Target, a DUF861 domain-containing protein from Pseudomonadota: MIAGAPEVQVRNFFTDPSQQFFAGRWSATRGKWRVRYTENELCVMTSGRVTIESVTGERSSFGPGEAFVVPAGFAGTWEVVEDCSKIYAVFEARP

Starting binder, a nanobody: EVQLVESGGGLVQAGGSLRLSCVASGITYGLNYMAWYRQPPGNERDWVATILNELPMYADSVKGRFTVSRDNAKNTLYLQMNSLEPEDTATYYCWDILRNIWGQGTLVTVSS

Backbone model:
């Protein structure tokens, strides 16, 4: 937790039989927090705005209709700049 | 397949502390999207805490007293419960949100 009191909701509507691929909806109110990804995540923004910043300082901002991938191994921050929603697909590779 | 087993419940006096553990077994990488729920005797399950990646969230009734955390190297989710009250008496369950898998629960009884 870095800033704010974000409220996050997850509605997962698909998990494949291997329990490695997931798809659903996600929404959040404004806030900023650290993330470390073990999964690959495709995000398609449906409302609001987020900023993703890596530990090396690379920064990207995304709004409605924009898609991006957070790859496994990513470390940095998620910031919800305006209350937002997205569709996600997640793949968690087995070790 | 992933299985979840809670432990650490027991009898504690009001004001005391307990730490619950939820150990995941199976070939699973990362406990990134996990929650704790509780079911008081004779009542429905109530949400307690959620951790999404590194973001913890808490029900108002437990904010400031409970802390959710995890140790991915041990495939374990924790719930640190401090300043326990009789109203915290319940069976506590962990839940893997994306896989929709529940543990069998661990009973916490808080005496006045």
């Amino acid at each position: 937790m870095i800033a704010g009191a974000p409220e996050v909701q997850v509605r997962n509507f698909f998990t494949d039989p291997s329990q490695q691929f997931f798809a659903g909806r996600w929404s959040a109110t404004r806030g900023k927090w650290r993330v470390r990804y073990t999964e690959n995540e495709l995000c398609v923004m449906t409302s609001g705005r987020v900023t993703i910043e890596s530990v090396t300082g690379e920064r990207s901002s995304f709004g409605p209709g924009e898609a991006f991938v957070v790859p496994a191994g990513f470390a940095g921050t998620w910031e919800v700049v305006e209350d937002c929603s997205k569709i996600y697909a997640v793949f968690e590779a087995r070790p | 397949e992933v299985q979840l087993v809670e432990s650490g419940g027991g009898l504690v006096q009001a004001g005391g502390s307990l730490r619950l553990s939820c150990v995941a077994s199976g070939i699973t990488y990362g406990l990134n999207y996990m929650a704790w729920y509780r079911q008081p005797p004779g009542n429905e399950r109530d949400w307690v805490a959620t951790i999404l990646n590194e973001l913890p969230m808490y029900a108002d009734s437990v904010k400031g007293r409970f802390t959710v955390s995890r140790d991915n190297a041990k495939n374990t989710l924790y719930l640190q419960m401090n300043s326990l009250e009789p109203e915290d008496t319940a069976t506590y369950y962990c839940w893997d949100i994306l896989r929709n898998i529940w543990g069998q629960g661990t009973l916490v009884t808080v005496s006045s």

Every structure and every binding outcome described here is computed, and none has been measured in a laboratory. Residues are numbered sequentially along each chain as shown.

The nanobody sits across a face of the target made mostly of strands, with a few loops at the edge. In the starting model, CDR2 does much of the greasy work: Leu52 and Leu55 lie against a hydrophobic patch that includes the target's Pro6, Val8, Val10 and Trp33. Nearby, Asn53 and Glu54 meet the target's strand from Arg34 to Arg36. CDR1 brings Asn32 and Tyr33 to the target's Thr38 and Glu39, while CDR3 places Leu98 and Arg99 near the target's Asn12, Gln19 and Phe22. Each design below changes one binder residue in the baseline, meaning the best design so far.

## Design 1: Leu52Lys

Leu52, in CDR2, packs against the target's Val8 and Val10. The mutation swaps its greasy side chain for a long, positively charged one.

Predicted binding of the nanobody to the target, given Leu52Lys, drops sharply, so the baseline stays as it was. The model finds no reliable placement for Lys52, so its new contacts can't be read. A likely reason is that a charge is poorly suited to a spot lined by two valines.

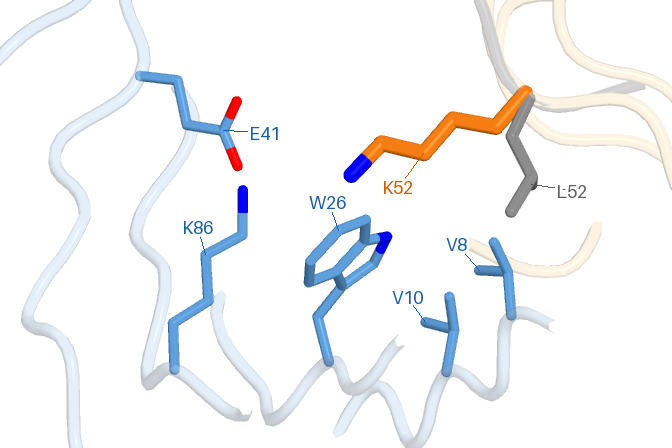
Leu52Lys near the target's Val8, Val10 and Trp26, with the old side chain in gray, the new one in orange and the target's residues in blue. These views use one predicted model apiece and draw its polar contacts as dashes; the text counts only contacts that most of the models share.

## Design 2: Leu98Tyr

Leu98, in CDR3, packs on the target's Asn12 and Phe22, while its backbone hydrogen-bonds to Asn12 and Thr15. The mutation puts a larger, aromatic side chain there.

Once the Leu98Tyr variant is adopted, the binder is predicted to bind the target much more tightly, and it becomes the new baseline. Tyr98 keeps the earlier contacts and adds the target's Tyr88 and Val90. The broad ring probably covers more of this largely hydrophobic patch than leucine could.

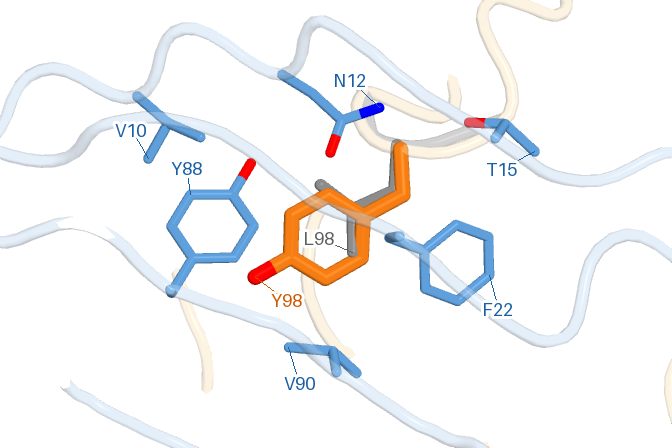
Leu98Tyr beside the target's Asn12, Phe22, Tyr88 and Val90.

## Design 3: Tyr98Asp

The same position changes again. Tyr98 now rests on the target's Asn12, Phe22, Tyr88 and Val90, and the mutation replaces its ring with a short, negatively charged side chain.

Predicted affinity annotation (Tyr98Asp): a large decline from the baseline, which keeps its tyrosine. The model does not settle on a trustworthy position for Asp98. The probable problem is a charge placed among hydrophobic and aromatic neighbors, with the ring's contacts gone.

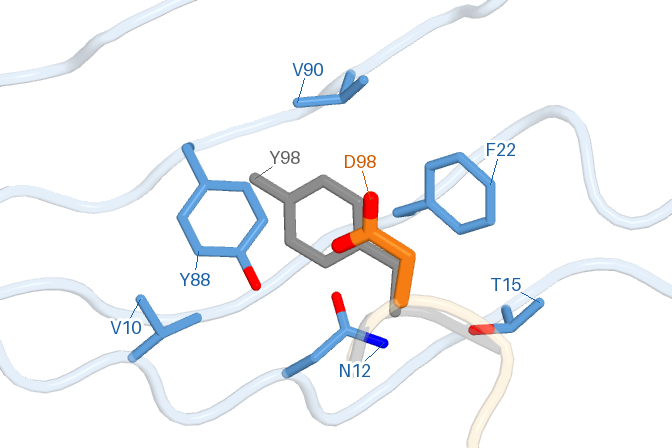
Tyr98Asp laid onto the earlier design's pose, near the target's Phe22, Tyr88 and Val90.

## Design 4: Tyr98Phe

This is a subtler test of Tyr98 and its contacts with the target's Asn12, Phe22, Tyr88 and Val90. Phenylalanine keeps the ring and loses only the hydroxyl group.

Tyr98Phe yields a binder that, compared to the baseline, is predicted to grip the target far less firmly, and it is not kept. Yet Phe98 shows all the same contacts. The one listed loss is elsewhere, a hydrogen bond from the binder's Tyr29 to the backbone of the target's Gln19. The hydroxyl seems to matter, but the contacts don't explain why the drop is so large.

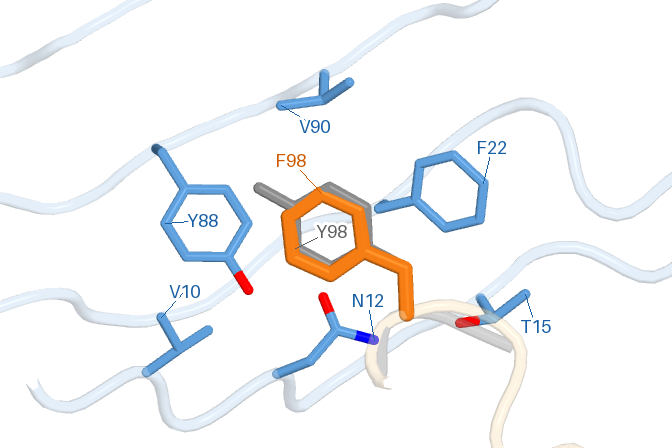
Tyr98Phe beside the target's Asn12, Phe22, Tyr88 and Val90.

## Design 5: Met57Gln

Met57, at the far end of CDR2, packs on the target's Glu7 and Val8. The mutation trades a flexible hydrophobic side chain for a polar one.

With this change made to the binder, the computed outcome for binding is an improvement, and Gln57 joins the baseline. It still packs on Val8 and now hydrogen-bonds to that residue's backbone, though the contact with Glu7 goes. The new hydrogen bond is the likely source of the gain.

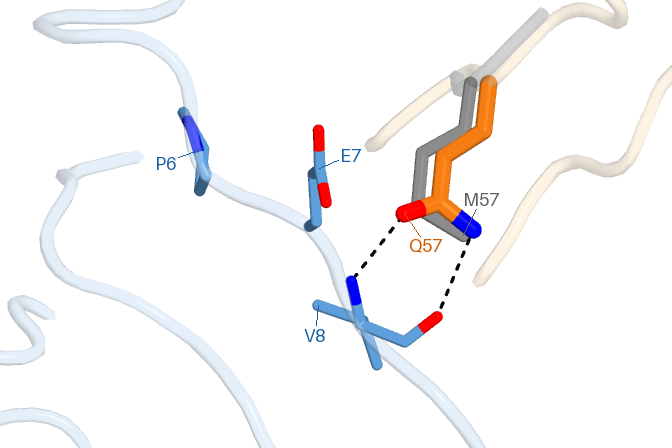
Met57Gln alongside the target's Pro6, Glu7 and Val8.

## Design 6: Asn32Gln

Asn32, in CDR1, hydrogen-bonds to the target's Thr38 and Glu39 in the starting model. Glutamine carries the same amide group on a slightly longer side chain.

The model suggests that Asn32Gln enhances recognition of the target, and the mutation is carried forward. Gln32 hydrogen-bonds to Glu39 and to the backbone of Arg36, and packs on Thr38 and Glu39. The extra length probably lets the amide reach more of this polar edge.

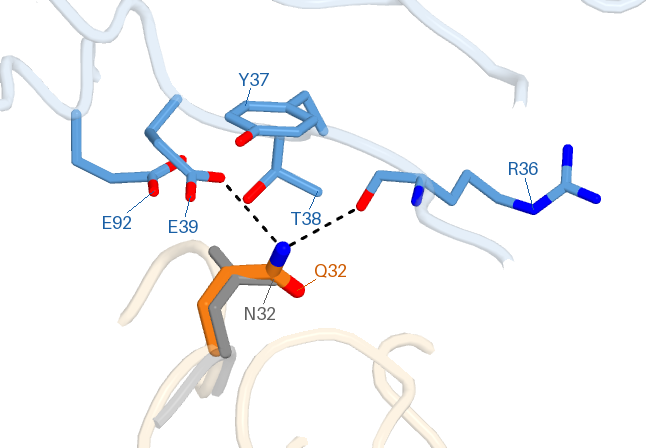
Asn32Gln near the target's Arg36, Thr38 and Glu39.

## Design 7: Tyr98Leu

In the current baseline, Tyr98 packs on the target's Phe22, Tyr88 and Val90. This mutation restores the original leucine, now alongside Gln32 and Gln57.

Predicted binding of the nanobody to the target, given Tyr98Leu, drops, so Tyr98 remains. Leu98 keeps the backbone hydrogen bonds and touches Asn12 and Phe22, but no longer reaches Tyr88 or Val90. The smaller side chain most likely leaves part of the patch uncovered.

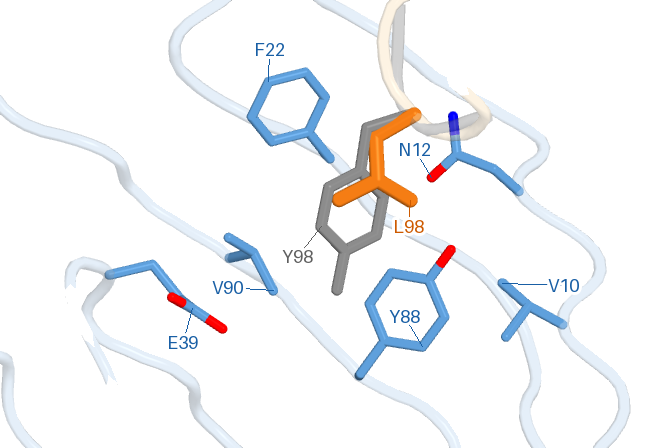
Tyr98Leu near the target's Asn12, Phe22, Tyr88 and Val90.

## Design 8: Pro56Trp

Pro56, in CDR2, makes a small contact with the target's Ile2. Tryptophan is hydrophobic too, but far bulkier.

Once the Pro56Trp variant is adopted, the binder is predicted to bind the target much more loosely, and the baseline is unchanged. Trp56 has no steady contact with the target, and Gln32 loses its contacts with Glu39. The large ring system probably does not fit where the compact proline did.

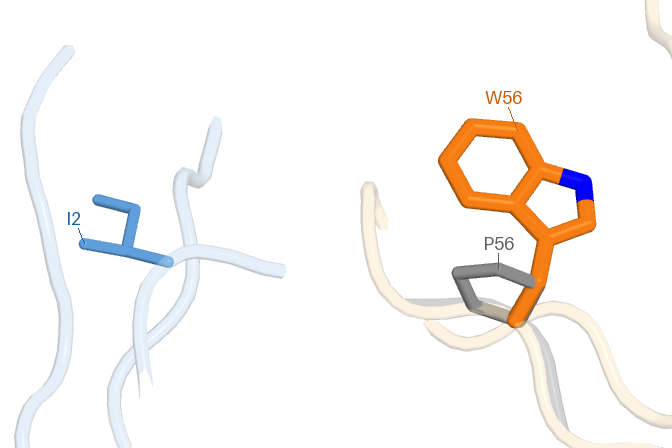
Pro56Trp near the target's Ile2.

## Design 9: Leu55Gly

Leu55, in CDR2, packs on the target's Ile2, Pro6, Val8 and Trp33. Glycine removes the side chain altogether.

Predicted affinity annotation (Leu55Gly): a steep decline from the baseline, which keeps Leu55. The model offers no dependable pose around Gly55. The simplest reading is that the hydrophobic patch loses its partner.

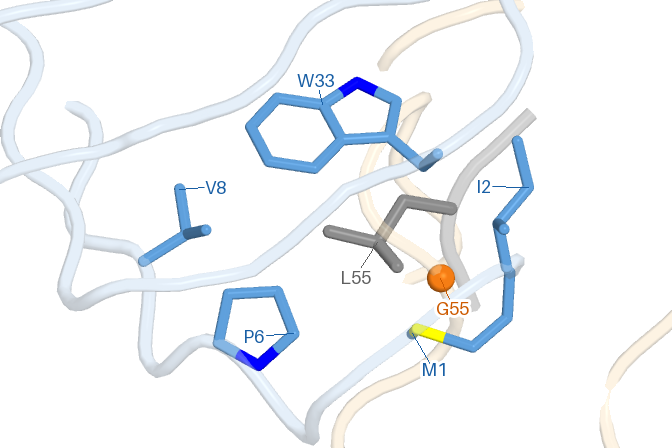
Leu55Gly by the target's Ile2, Pro6, Val8 and Trp33.

## Design 10: Tyr98Gln

Tyr98 still covers the target's Phe22, Tyr88 and Val90. Glutamine is fairly long, but polar and without a ring.

Tyr98Gln yields a binder that, compared to the baseline, is predicted to grip the target far less firmly, and it is set aside. Gln98 retains the backbone hydrogen bonds and packs on Asn12 and Phe22, while Tyr88 and Val90 are left bare. A polar side chain is probably a poor substitute on this patch.

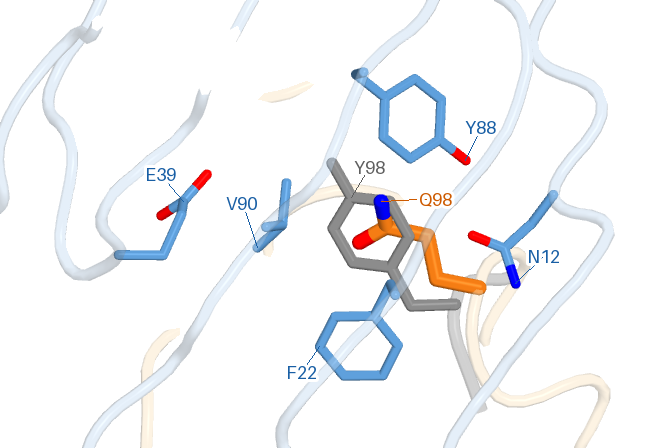
Tyr98Gln beside the target's Asn12, Phe22, Tyr88 and Val90.

## Design 11: Asn53Met

Asn53, in CDR2, packs on the target's Val35, and its side chain hydrogen-bonds to the backbone of Arg36. Methionine is longer and hydrophobic.

With this change made to the binder, the computed outcome for binding is a marked decline, and Asn53 stays. Met53 packs on Val35 and Tyr37, but cannot replace the hydrogen bond to Arg36. That loss is a likely cause, though Arg99 also loses its hydrogen bond to the backbone of the target's Gln19.

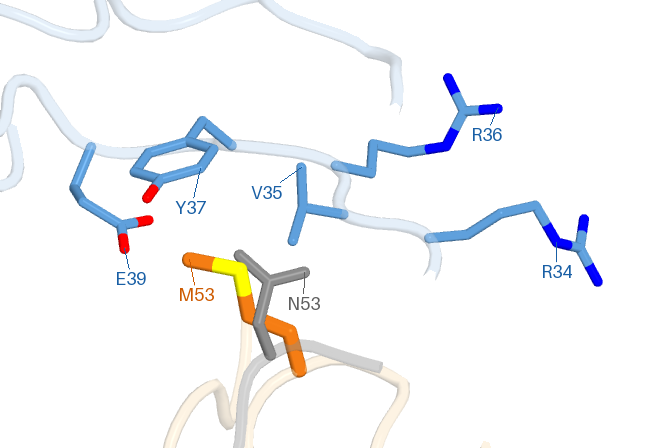
Asn53Met near the target's Val35, Arg36 and Tyr37.

## Design 12: Leu55Lys

Leu55, resting on the target's Ile2, Pro6, Val8 and Trp33, is now exchanged for lysine, which is long enough but charged.

The model suggests that Leu55Lys severely hinders recognition of the target, so the leucine is retained. Lys55 has no pose firm enough to interpret. A positive charge is probably unwelcome in this hydrophobic patch.

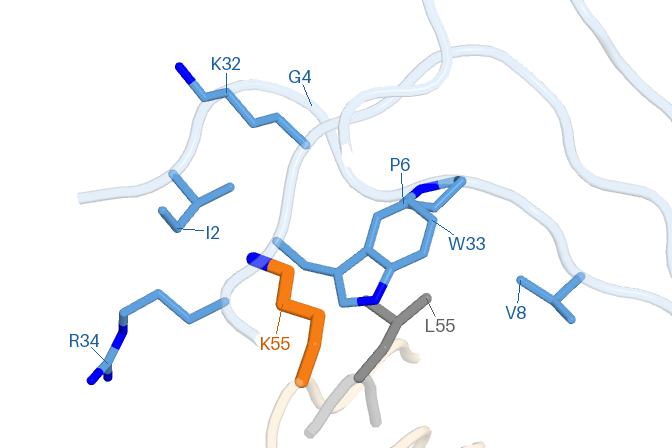
Leu55Lys by the target's Ile2, Pro6, Val8 and Trp33.

## Design 13: Ile97His

Ile97, in CDR3, packs on the target's Val10. Histidine brings a polar ring to the same place.

Predicted binding of the nanobody to the target, given Ile97His, drops heavily, and the baseline holds. His97 loses Val10 and makes only a faint contact with Asn12. Tyr33 also lets go of the target's Trp26. A polar ring is probably a weaker match for valine than isoleucine is.

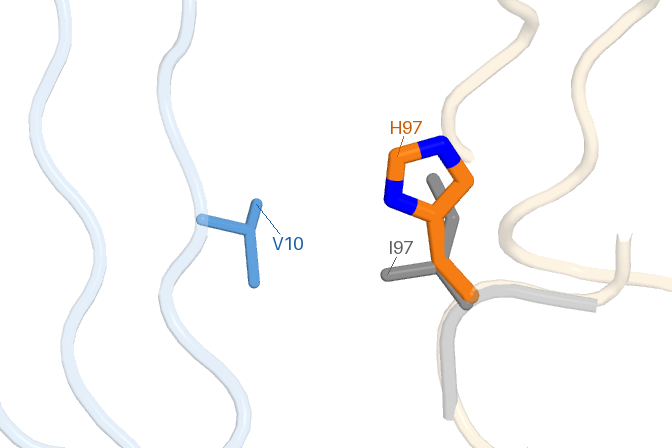
Ile97His near the target's Val10.

## Design 14: Glu54Ile

Glu54, in CDR2, packs on the target's Arg34. Isoleucine takes away its negative charge and adds a branched hydrophobic side chain.

Once the Glu54Ile variant is adopted, the binder is predicted to bind the target much more loosely, and Glu54 remains in place. Ile54 touches both Arg34 and Val35, so contact is not what it lacks. The likelier loss is a negative charge close to the target's arginines.

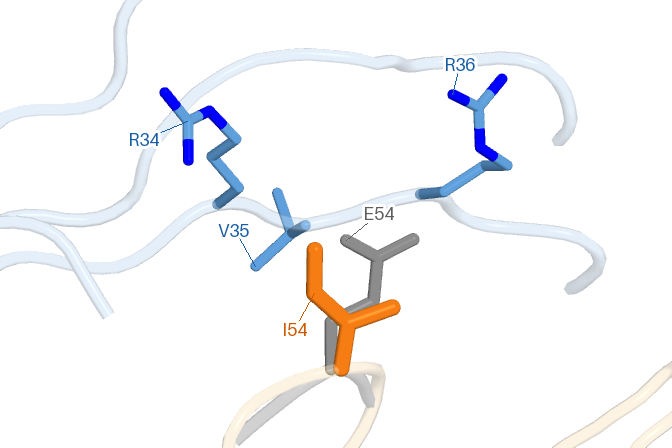
Glu54Ile near the target's Arg34, Val35 and Arg36.

## Design 15: Asn53Trp

Asn53 is tested again, with its packing on the target's Val35 and its hydrogen bond to the backbone of Arg36. This time the replacement is a very large aromatic.

Predicted affinity annotation (Asn53Trp): a large decline from the baseline, which is left unchanged. Trp53 packs on Val35 and Tyr37 but gives up the hydrogen bond to Arg36. As with methionine, added hydrophobic contact does not appear to repay that loss.

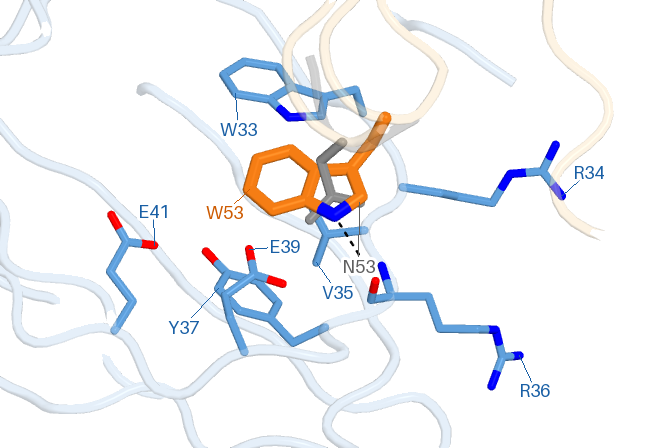
Asn53Trp near the target's Val35, Arg36 and Tyr37.

## Design 16: Gln32Tyr

Gln32 hydrogen-bonds to the target's Glu39 and to the backbone of Arg36, and packs on Thr38 and Glu39. Tyrosine replaces its amide with a bulky ring bearing a hydroxyl.

Gln32Tyr yields a binder that, compared to the baseline, is predicted to grip the target less firmly, so Gln32 is kept. Tyr32 only grazes Arg36 and Thr38, and both of glutamine's hydrogen bonds vanish. Their loss probably accounts for much of the decline.

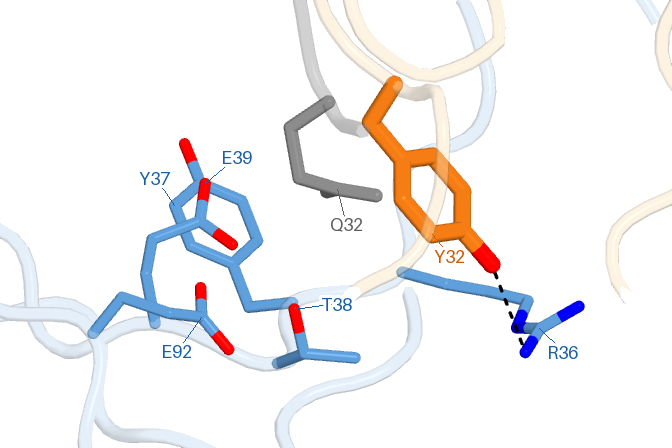
Gln32Tyr near the target's Arg36, Thr38 and Glu39.

## Design 17: Asn53Tyr

At Asn53, which holds the target's Val35 and the backbone of Arg36, the next replacement is an aromatic side chain that can also hydrogen-bond.

With this change made to the binder, the computed outcome for binding is a decline, and the asparagine survives. Tyr53 packs on Val35, Arg36, Tyr37 and Glu39 and hydrogen-bonds to Glu39, but the bond to Arg36's backbone is gone. The new contacts apparently do not make up for it.

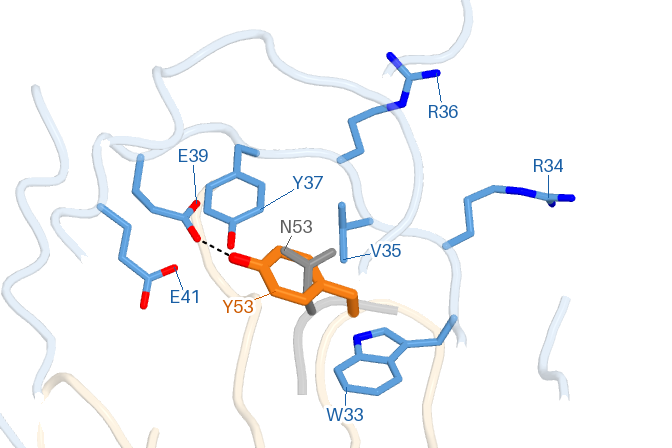
Asn53Tyr near the target's Val35, Arg36, Tyr37 and Glu39.

## Design 18: Tyr98Asn

Tyr98 packs on the target's Phe22, Tyr88 and Val90. Asparagine is short and polar.

The model suggests that Tyr98Asn strongly hinders recognition of the target, and the baseline keeps Tyr98. Asn98 gains a side-chain hydrogen bond to the target's Asn12 and still touches Phe22, but loses Tyr88 and Val90. One polar contact probably cannot offset the lost hydrophobic cover.

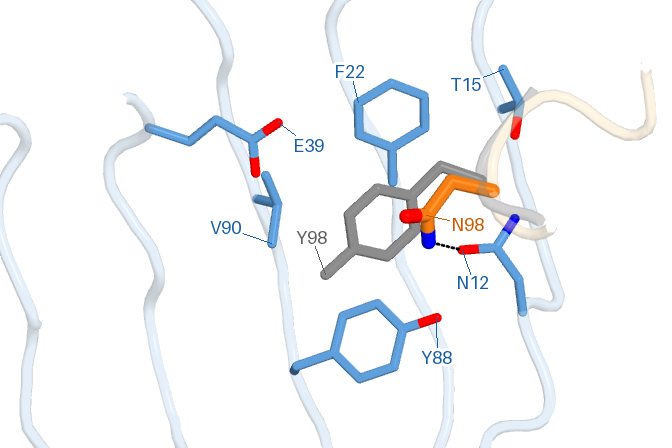
Tyr98Asn beside the target's Asn12, Phe22, Tyr88 and Val90.

## The best design

The overall best is the starting nanobody with Leu98Tyr, Met57Gln and Asn32Gln, and it is predicted to bind far better than the start.

Final binder: EVQLVESGGGLVQAGGSLRLSCVASGITYGLQYMAWYRQPPGNERDWVATILNELPQYADSVKGRFTVSRDNAKNTLYLQMNSLEPEDTATYYCWDIYRNIWGQGTLVTVSS

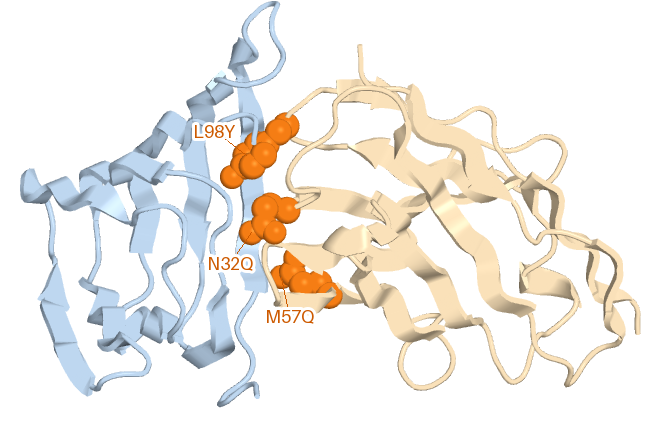
The whole final complex, with the target in pale blue, the binder in pale orange and the changed side chains Gln32, Gln57 and Tyr98 as orange spheres.

## What this target wants from a binder

The predictions favor a binder that is greasy in the middle and precise about hydrogen bonds around it. At position 98, they favor tyrosine over the target's Phe22, Tyr88 and Val90. Leucine falls short, and aspartate, glutamine and asparagine fall far short. Phenylalanine does too despite matching contacts, so hydrophobic cover is not the whole story.

Leu52, Leu55 and Ile97 are best left hydrophobic. Lysine is heavily penalized at both leucines, as is glycine at 55 and histidine at 97. Pro56 appears to need its compact shape, although only tryptophan was tried there.

Around this core, side-chain hydrogen bonds to the target's backbone recur. Asn53 and Gln32 both reach Arg36, and Gln57 reaches Val8. Methionine, tryptophan and tyrosine all lose at 53, even where they touch more of the target. At 32, glutamine is favored over both asparagine and tyrosine. Glu54 seems worth keeping for its negative charge near the target's arginines, though that rests on a single replacement.

The main things to avoid are charges in the hydrophobic patch, and bulk that costs a well-placed hydrogen bond.